The starting design is a nanobody modelled against a bacterial acyl-CoA thioester hydrolase. All structures and outcomes described here come from prediction, not experiment.

Target sequence: MGEYRAKVRPEWIDYNGHLSEPYYVLVFGDATTALMDRTGIDPEYRQRNDASLYTVEAHVRYLHEVGPDAELVVSTAVLDVGIKKLRLCHEMRAGGELVATEELLCLHVTAGRTSAFPGEIARRLGRHLAPLPDYAGRAIA

Starting design: QVQLQESGGGLVQAGGSLRLSCAASGSNLSKALMGWYRQAPGKQREFVAISVGGFTNYAGSVKGRFTISRDNAKNTVYLQMNSLEPEDTAVYYCNVYYVGEDYWGQGTQVTVSA

Numbering runs sequentially along each chain, without an antibody scheme. The binder's CDR1 and CDR2 lie against a helical patch formed by target W12, P22, Y23 and L26. Binder Y37, F47, I50 and N57 gather around target E11, while CDR3 stretches from target R9 and W12 across to Y4, D30 and T33. Each round edits the incumbent, the best design so far, and is compared with it.

## Round 1

Y98->A trims a CDR3 tyrosine that only grazes target D30, T33 and R46. The prediction is a worse binder. The alanine variant cannot be placed reliably on the target, so the tyrosine may do more than its light contacts suggest, perhaps supporting the loop's shape.

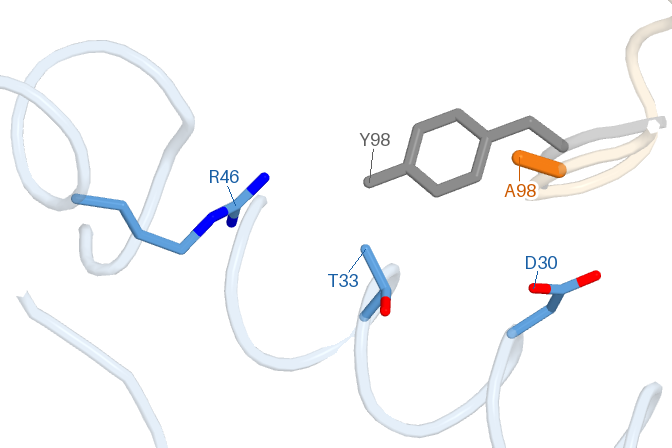
Y98->A near target D30, T33 and R46, with the old side chain gray, the new one orange and target residues blue. Throughout, dashed lines are the polar contacts of just the one model drawn; a bond that most other predictions lack is treated as absent in the text.

## Round 2

Y97->G removes the CDR3 ring that rests against target R9, W12 and L26. Against the incumbent, it likely loses on binding by a wide margin. No dependable pose emerges. Glycine presumably leaves a hole in the interface and loosens the loop.

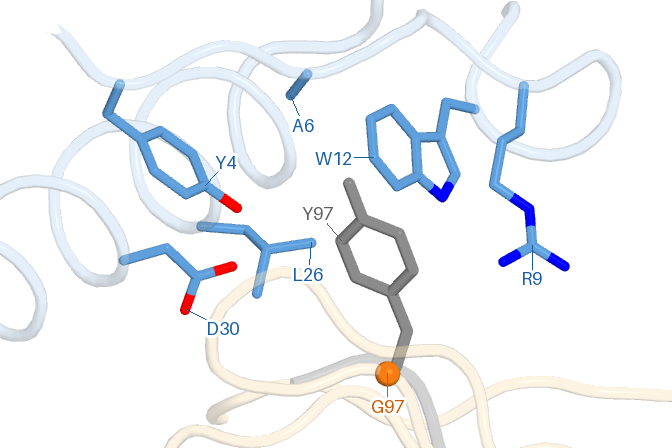
Y97->G laid onto the earlier pose, with target R9, W12 and L26.

## Round 3

Y97->F keeps the ring that meets target R9, W12 and L26, dropping only its hydroxyl. Here predicted binding deteriorates sharply, and the placement becomes uncertain. An aromatic ring alone appears insufficient, although the tyrosine shows no steady hydrogen bond to the target that would explain why.

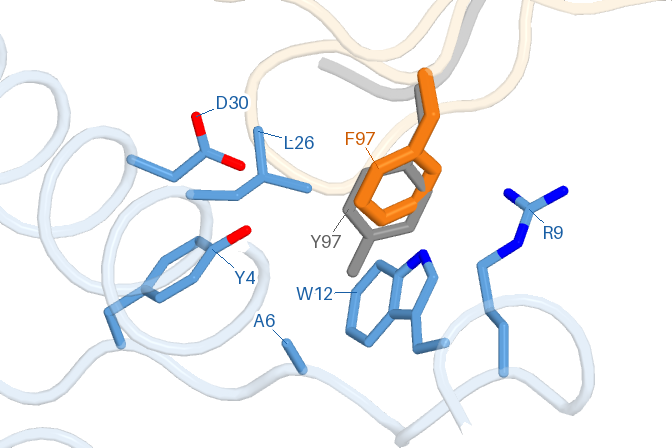
Y97->F with target R9, W12 and L26.

## Round 4

I50->V/V52->P changes CDR2, where the isoleucine contacts target E11 and Y23 and the valine contacts target L26. Modelled association is strongly disfavored relative to the incumbent, with no settled pose. Valine shortens the reach at 50, and proline constrains the backbone at 52. Either or both could be responsible.

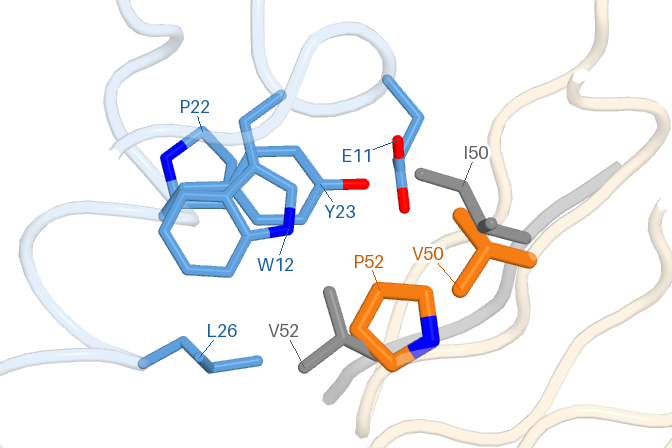
I50->V/V52->P with target E11, Y23 and L26.

## Round 5

D102->Y replaces the CDR3 aspartate that forms a salt bridge with target R9. The variant is expected to fall far short of the incumbent in binding. Its position on the target is unresolved. A neutral tyrosine cannot balance the arginine's positive charge, which is the likely cost.

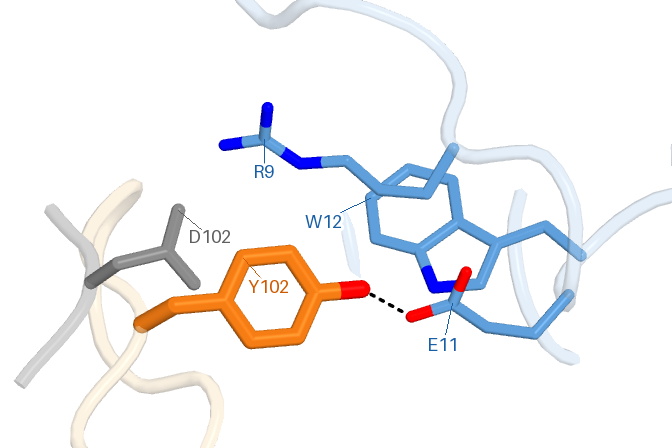
D102->Y with target R9, E11 and W12.

## Round 6

L33->V shortens the CDR1 leucine nestled against target W12, Y23 and L26. The result is a much worse predicted binder, without a trustworthy pose. Valine is still hydrophobic, but it branches closer to the backbone and probably cannot reach as far into this patch.

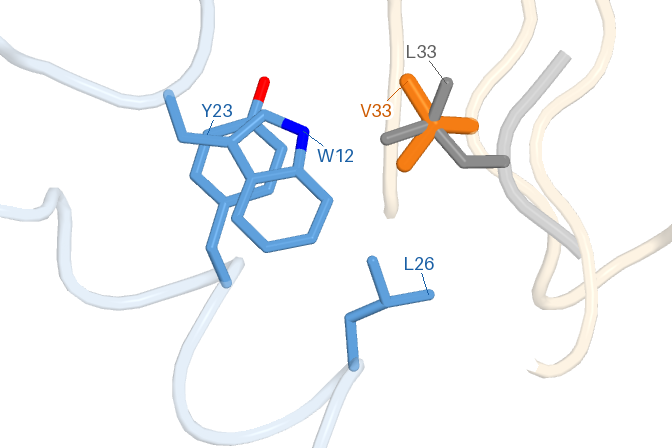
L33->V with target W12, Y23 and L26.

## Round 7

F55->H swaps the CDR2 ring lying against target P22 for a smaller, more polar one. Against the incumbent, it likely wins on binding, and H55 is carried forward. Histidine keeps the P22 contact, while binder L33 loses touch with target Y23. A polar ring may suit a partly exposed spot, but the contacts do not explain the gain.

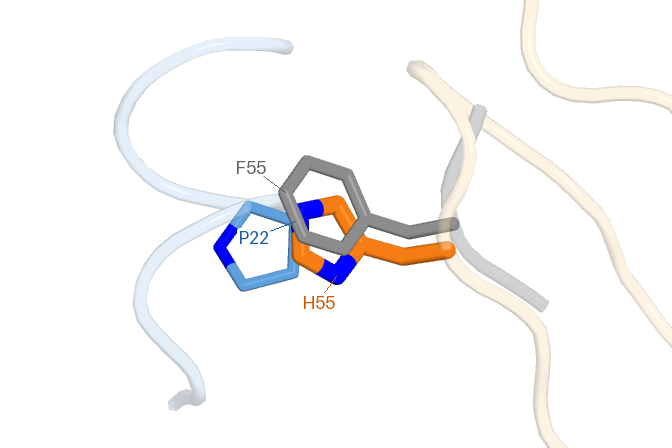
F55->H beside target P22.

## Round 8

Y97->F/V99->I pairs two CDR3 edits. The tyrosine sits against target R9, W12 and L26, while the valine touches target T33 and hydrogen-bonds through its backbone to target D30. Computed binding deteriorates steeply, and no reliable pose is found. Y97->F was costly alone, so this says little about isoleucine beyond its not rescuing the pair.

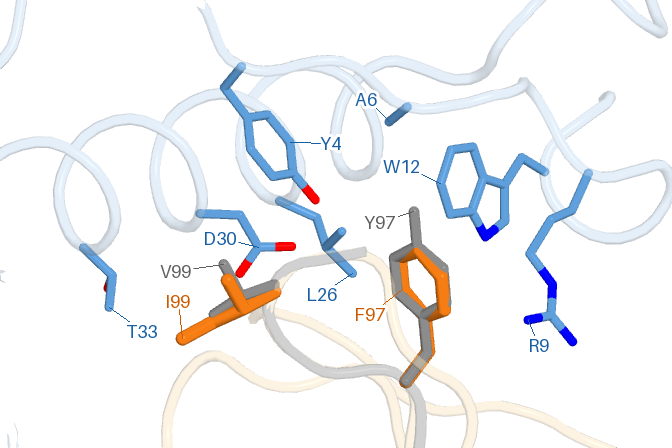
Y97->F/V99->I with target R9, W12, L26, D30 and T33.

## Round 9

L33->Y puts a large ring in place of the leucine, which now contacts target W12 and L26. Predicted association is heavily disfavored relative to the incumbent, and the binder's placement is unclear. The tyrosine may be too bulky, or its hydroxyl poorly suited to these nonpolar neighbors.

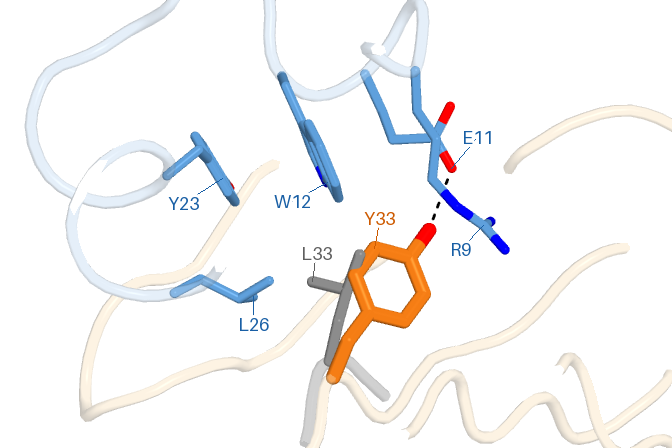
L33->Y with target W12, Y23 and L26.

## Round 10

L33->F offers a ring without a hydroxyl where the leucine meets target W12 and L26. This variant is expected to bind far less well than the incumbent, and it too lacks a credible pose. Since valine, tyrosine and phenylalanine all lose, the site seems to select for leucine's size and shape over hydrophobicity alone.

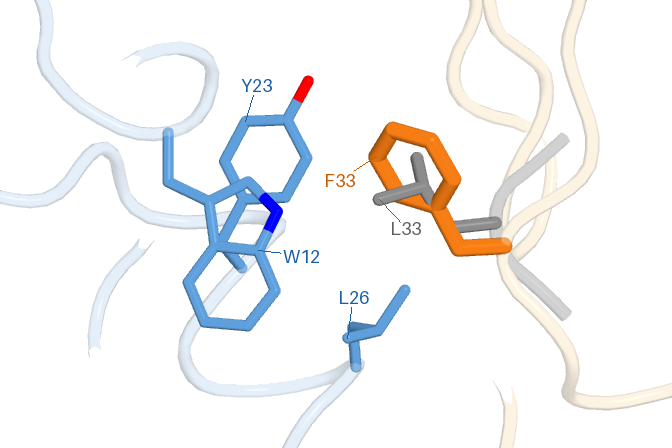
L33->F with target W12, Y23 and L26.

## Round 11

L29->F/T56->A edits CDR1 and CDR2 at positions that have no lasting contact with the target. The pair gives a better predicted binder and joins H55 in the incumbent. Neither new residue engages the target steadily. The effect may come through loop conformation, but the contacts offer no explanation, and neither edit can be credited separately.

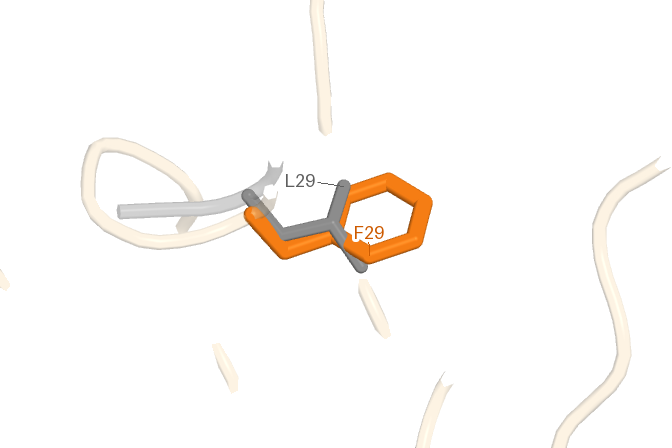
L29->F, with no target residue close enough to draw.

## Round 12

Y98->W enlarges the CDR3 ring that brushes target D30, T33 and R46. Against the incumbent, it likely loses badly on binding. The model gives no firm placement. With alanine also losing, though less severely, tyrosine seems to provide a fit that neither a smaller nor a larger side chain reproduces.

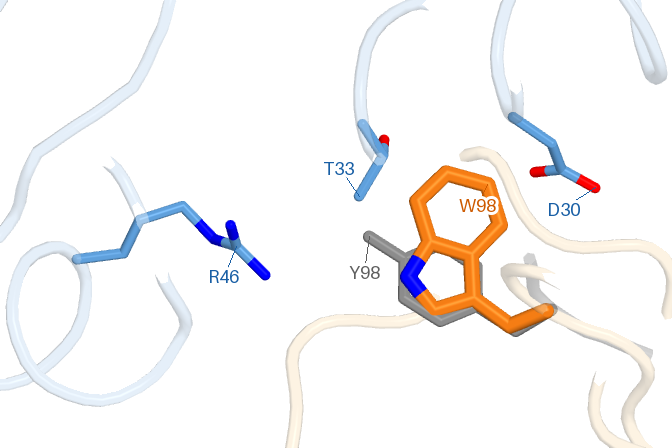
Y98->W laid onto the earlier pose, with target D30, T33 and R46.

## Round 13

Y97->F returns, now alongside F29, H55 and A56, at the tyrosine that contacts target R9, W12 and L26. Modelled binding again drops sharply, and the pose is uncertain. The preference for the hydroxyl apparently persists despite the changes in the other loops.

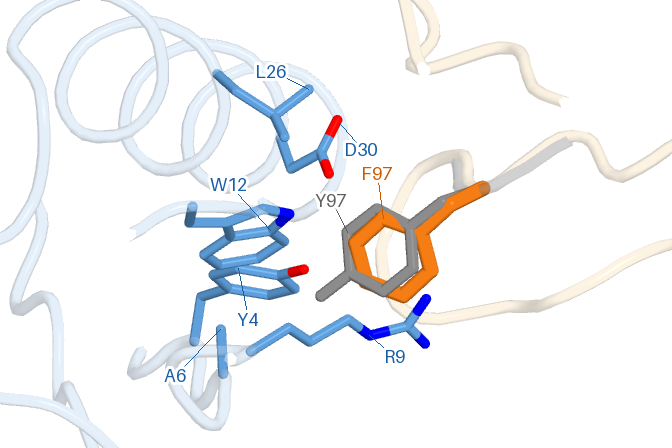
Y97->F with target R9, W12 and L26.

## Round 14

K31->Y replaces a CDR1 lysine that lightly touches target L26 and L53. Computed association is disfavored relative to the incumbent. The tyrosine only skims L26 and no longer meets target L53. It seems to gain no useful packing in exchange for the lysine's charge and flexibility, though such faint contacts are weak evidence.

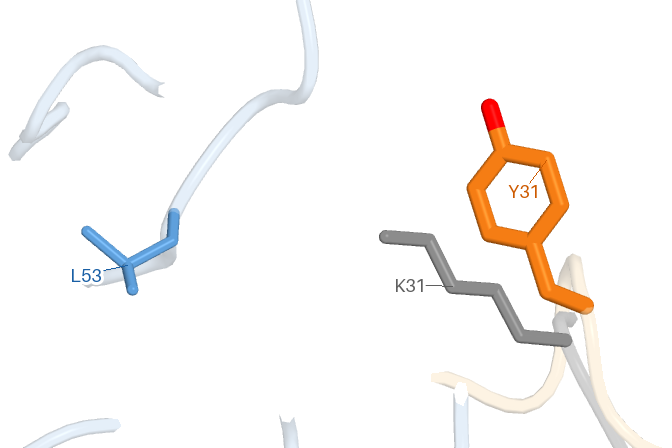
K31->Y near target L53.

## Round 15

D102->Q substitutes a neutral amide for the aspartate paired with target R9. The variant is expected to trail the incumbent in binding by a long way, and has no well-defined pose. Glutamine can hydrogen-bond but, like tyrosine, cannot form a salt bridge. Both losses point to the negative charge as the important feature.

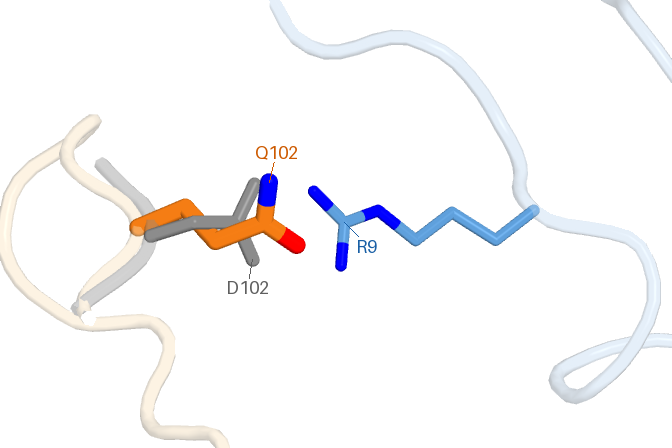
D102->Q laid onto the earlier pose, with target R9.

## Round 16

G53->F adds a ring at a CDR2 glycine that makes no steady target contact. It yields a better predicted binder and becomes part of the incumbent. The phenylalanine settles against target V25 and L26, while binder V52 gives up its L26 contact. Covering more of this nonpolar helix surface probably accounts for the gain.

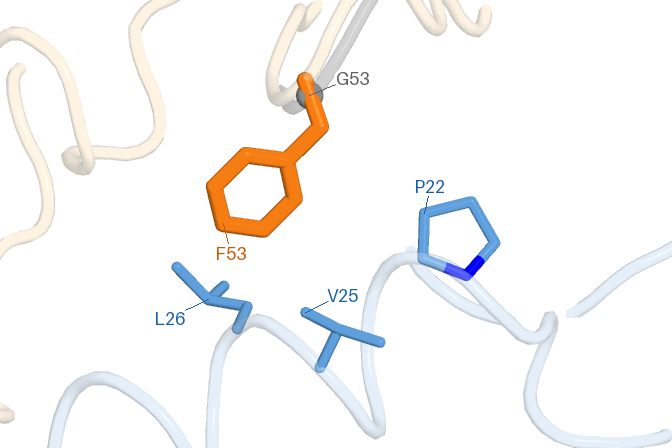
G53->F with target P22, V25 and L26.

## Round 17

L33->G/V52->D removes the leucine touching target W12 and L26 and puts a charge in place of the valine, now against target Y23. The pair likely loses heavily to the incumbent on binding.

The pose shifts. G33 makes no steady contact, while D52 lies against Y23 and hydrogen-bonds to it. Binder F47 picks up target P10, and binder F53 trades target V25 for P22 and Y23. Binder I50 and H55 lose target Y23 and P22, respectively. The new hydrogen bond seems not to repay the disrupted packing. Losing leucine fits the earlier results at 33, but the two edits are not separated here.

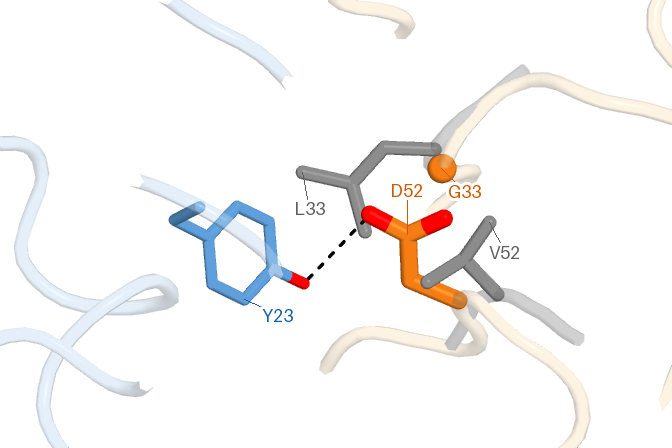
L33->G/V52->D with target Y23, the old binder laid onto the new pose.

## The resulting design

The best design overall is the one from round 16, carrying L29->F/G53->F/F55->H/T56->A. It is predicted to bind far better than the start, and its interface is modelled with confidence.

Final sequence: QVQLQESGGGLVQAGGSLRLSCAASGSNFSKALMGWYRQAPGKQREFVAISVFGHANYAGSVKGRFTISRDNAKNTVYLQMNSLEPEDTAVYYCNVYYVGEDYWGQGTQVTVSA

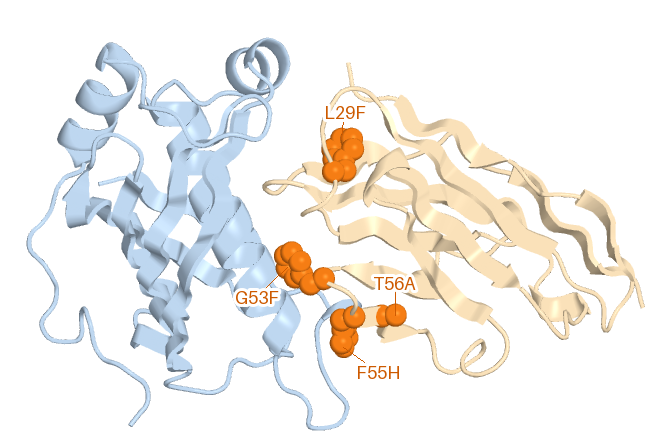
The whole final complex, with the target pale blue, the binder pale orange and side chains that differ from the start as orange spheres.

## What the target wants

The predictions favor closely fitted hydrophobic side chains on the target's helical patch. Leucine at binder 33 and tyrosine at 97 cover target W12 and L26, and phenylalanine at 53 extends the coverage to V25. Binder I50 and V52 lie against target Y23, and histidine is preferred to phenylalanine at 55, beside target P22.

Among the polar contacts, the predictions favor a negative charge at binder 102, opposite target R9. The final model also retains hydrogen bonds from binder Y37 to target E11, from N57 to the E11 backbone, and from the backbones of binder V99 and G100 to target D30 and Y4. None of these is tested in isolation. Away from the contact surface, binder F29 and A56 are favored as a pair.

The predictions argue against resizing binder L33 or Y98, removing the ring or even the hydroxyl of Y97, neutralizing D102 or placing tyrosine at 31. Proline and aspartate at 52 appear only in losing pairs, so they merit caution. Every retained edit lies in CDR1 or CDR2, while every variant with an altered CDR3 lowers predicted binding.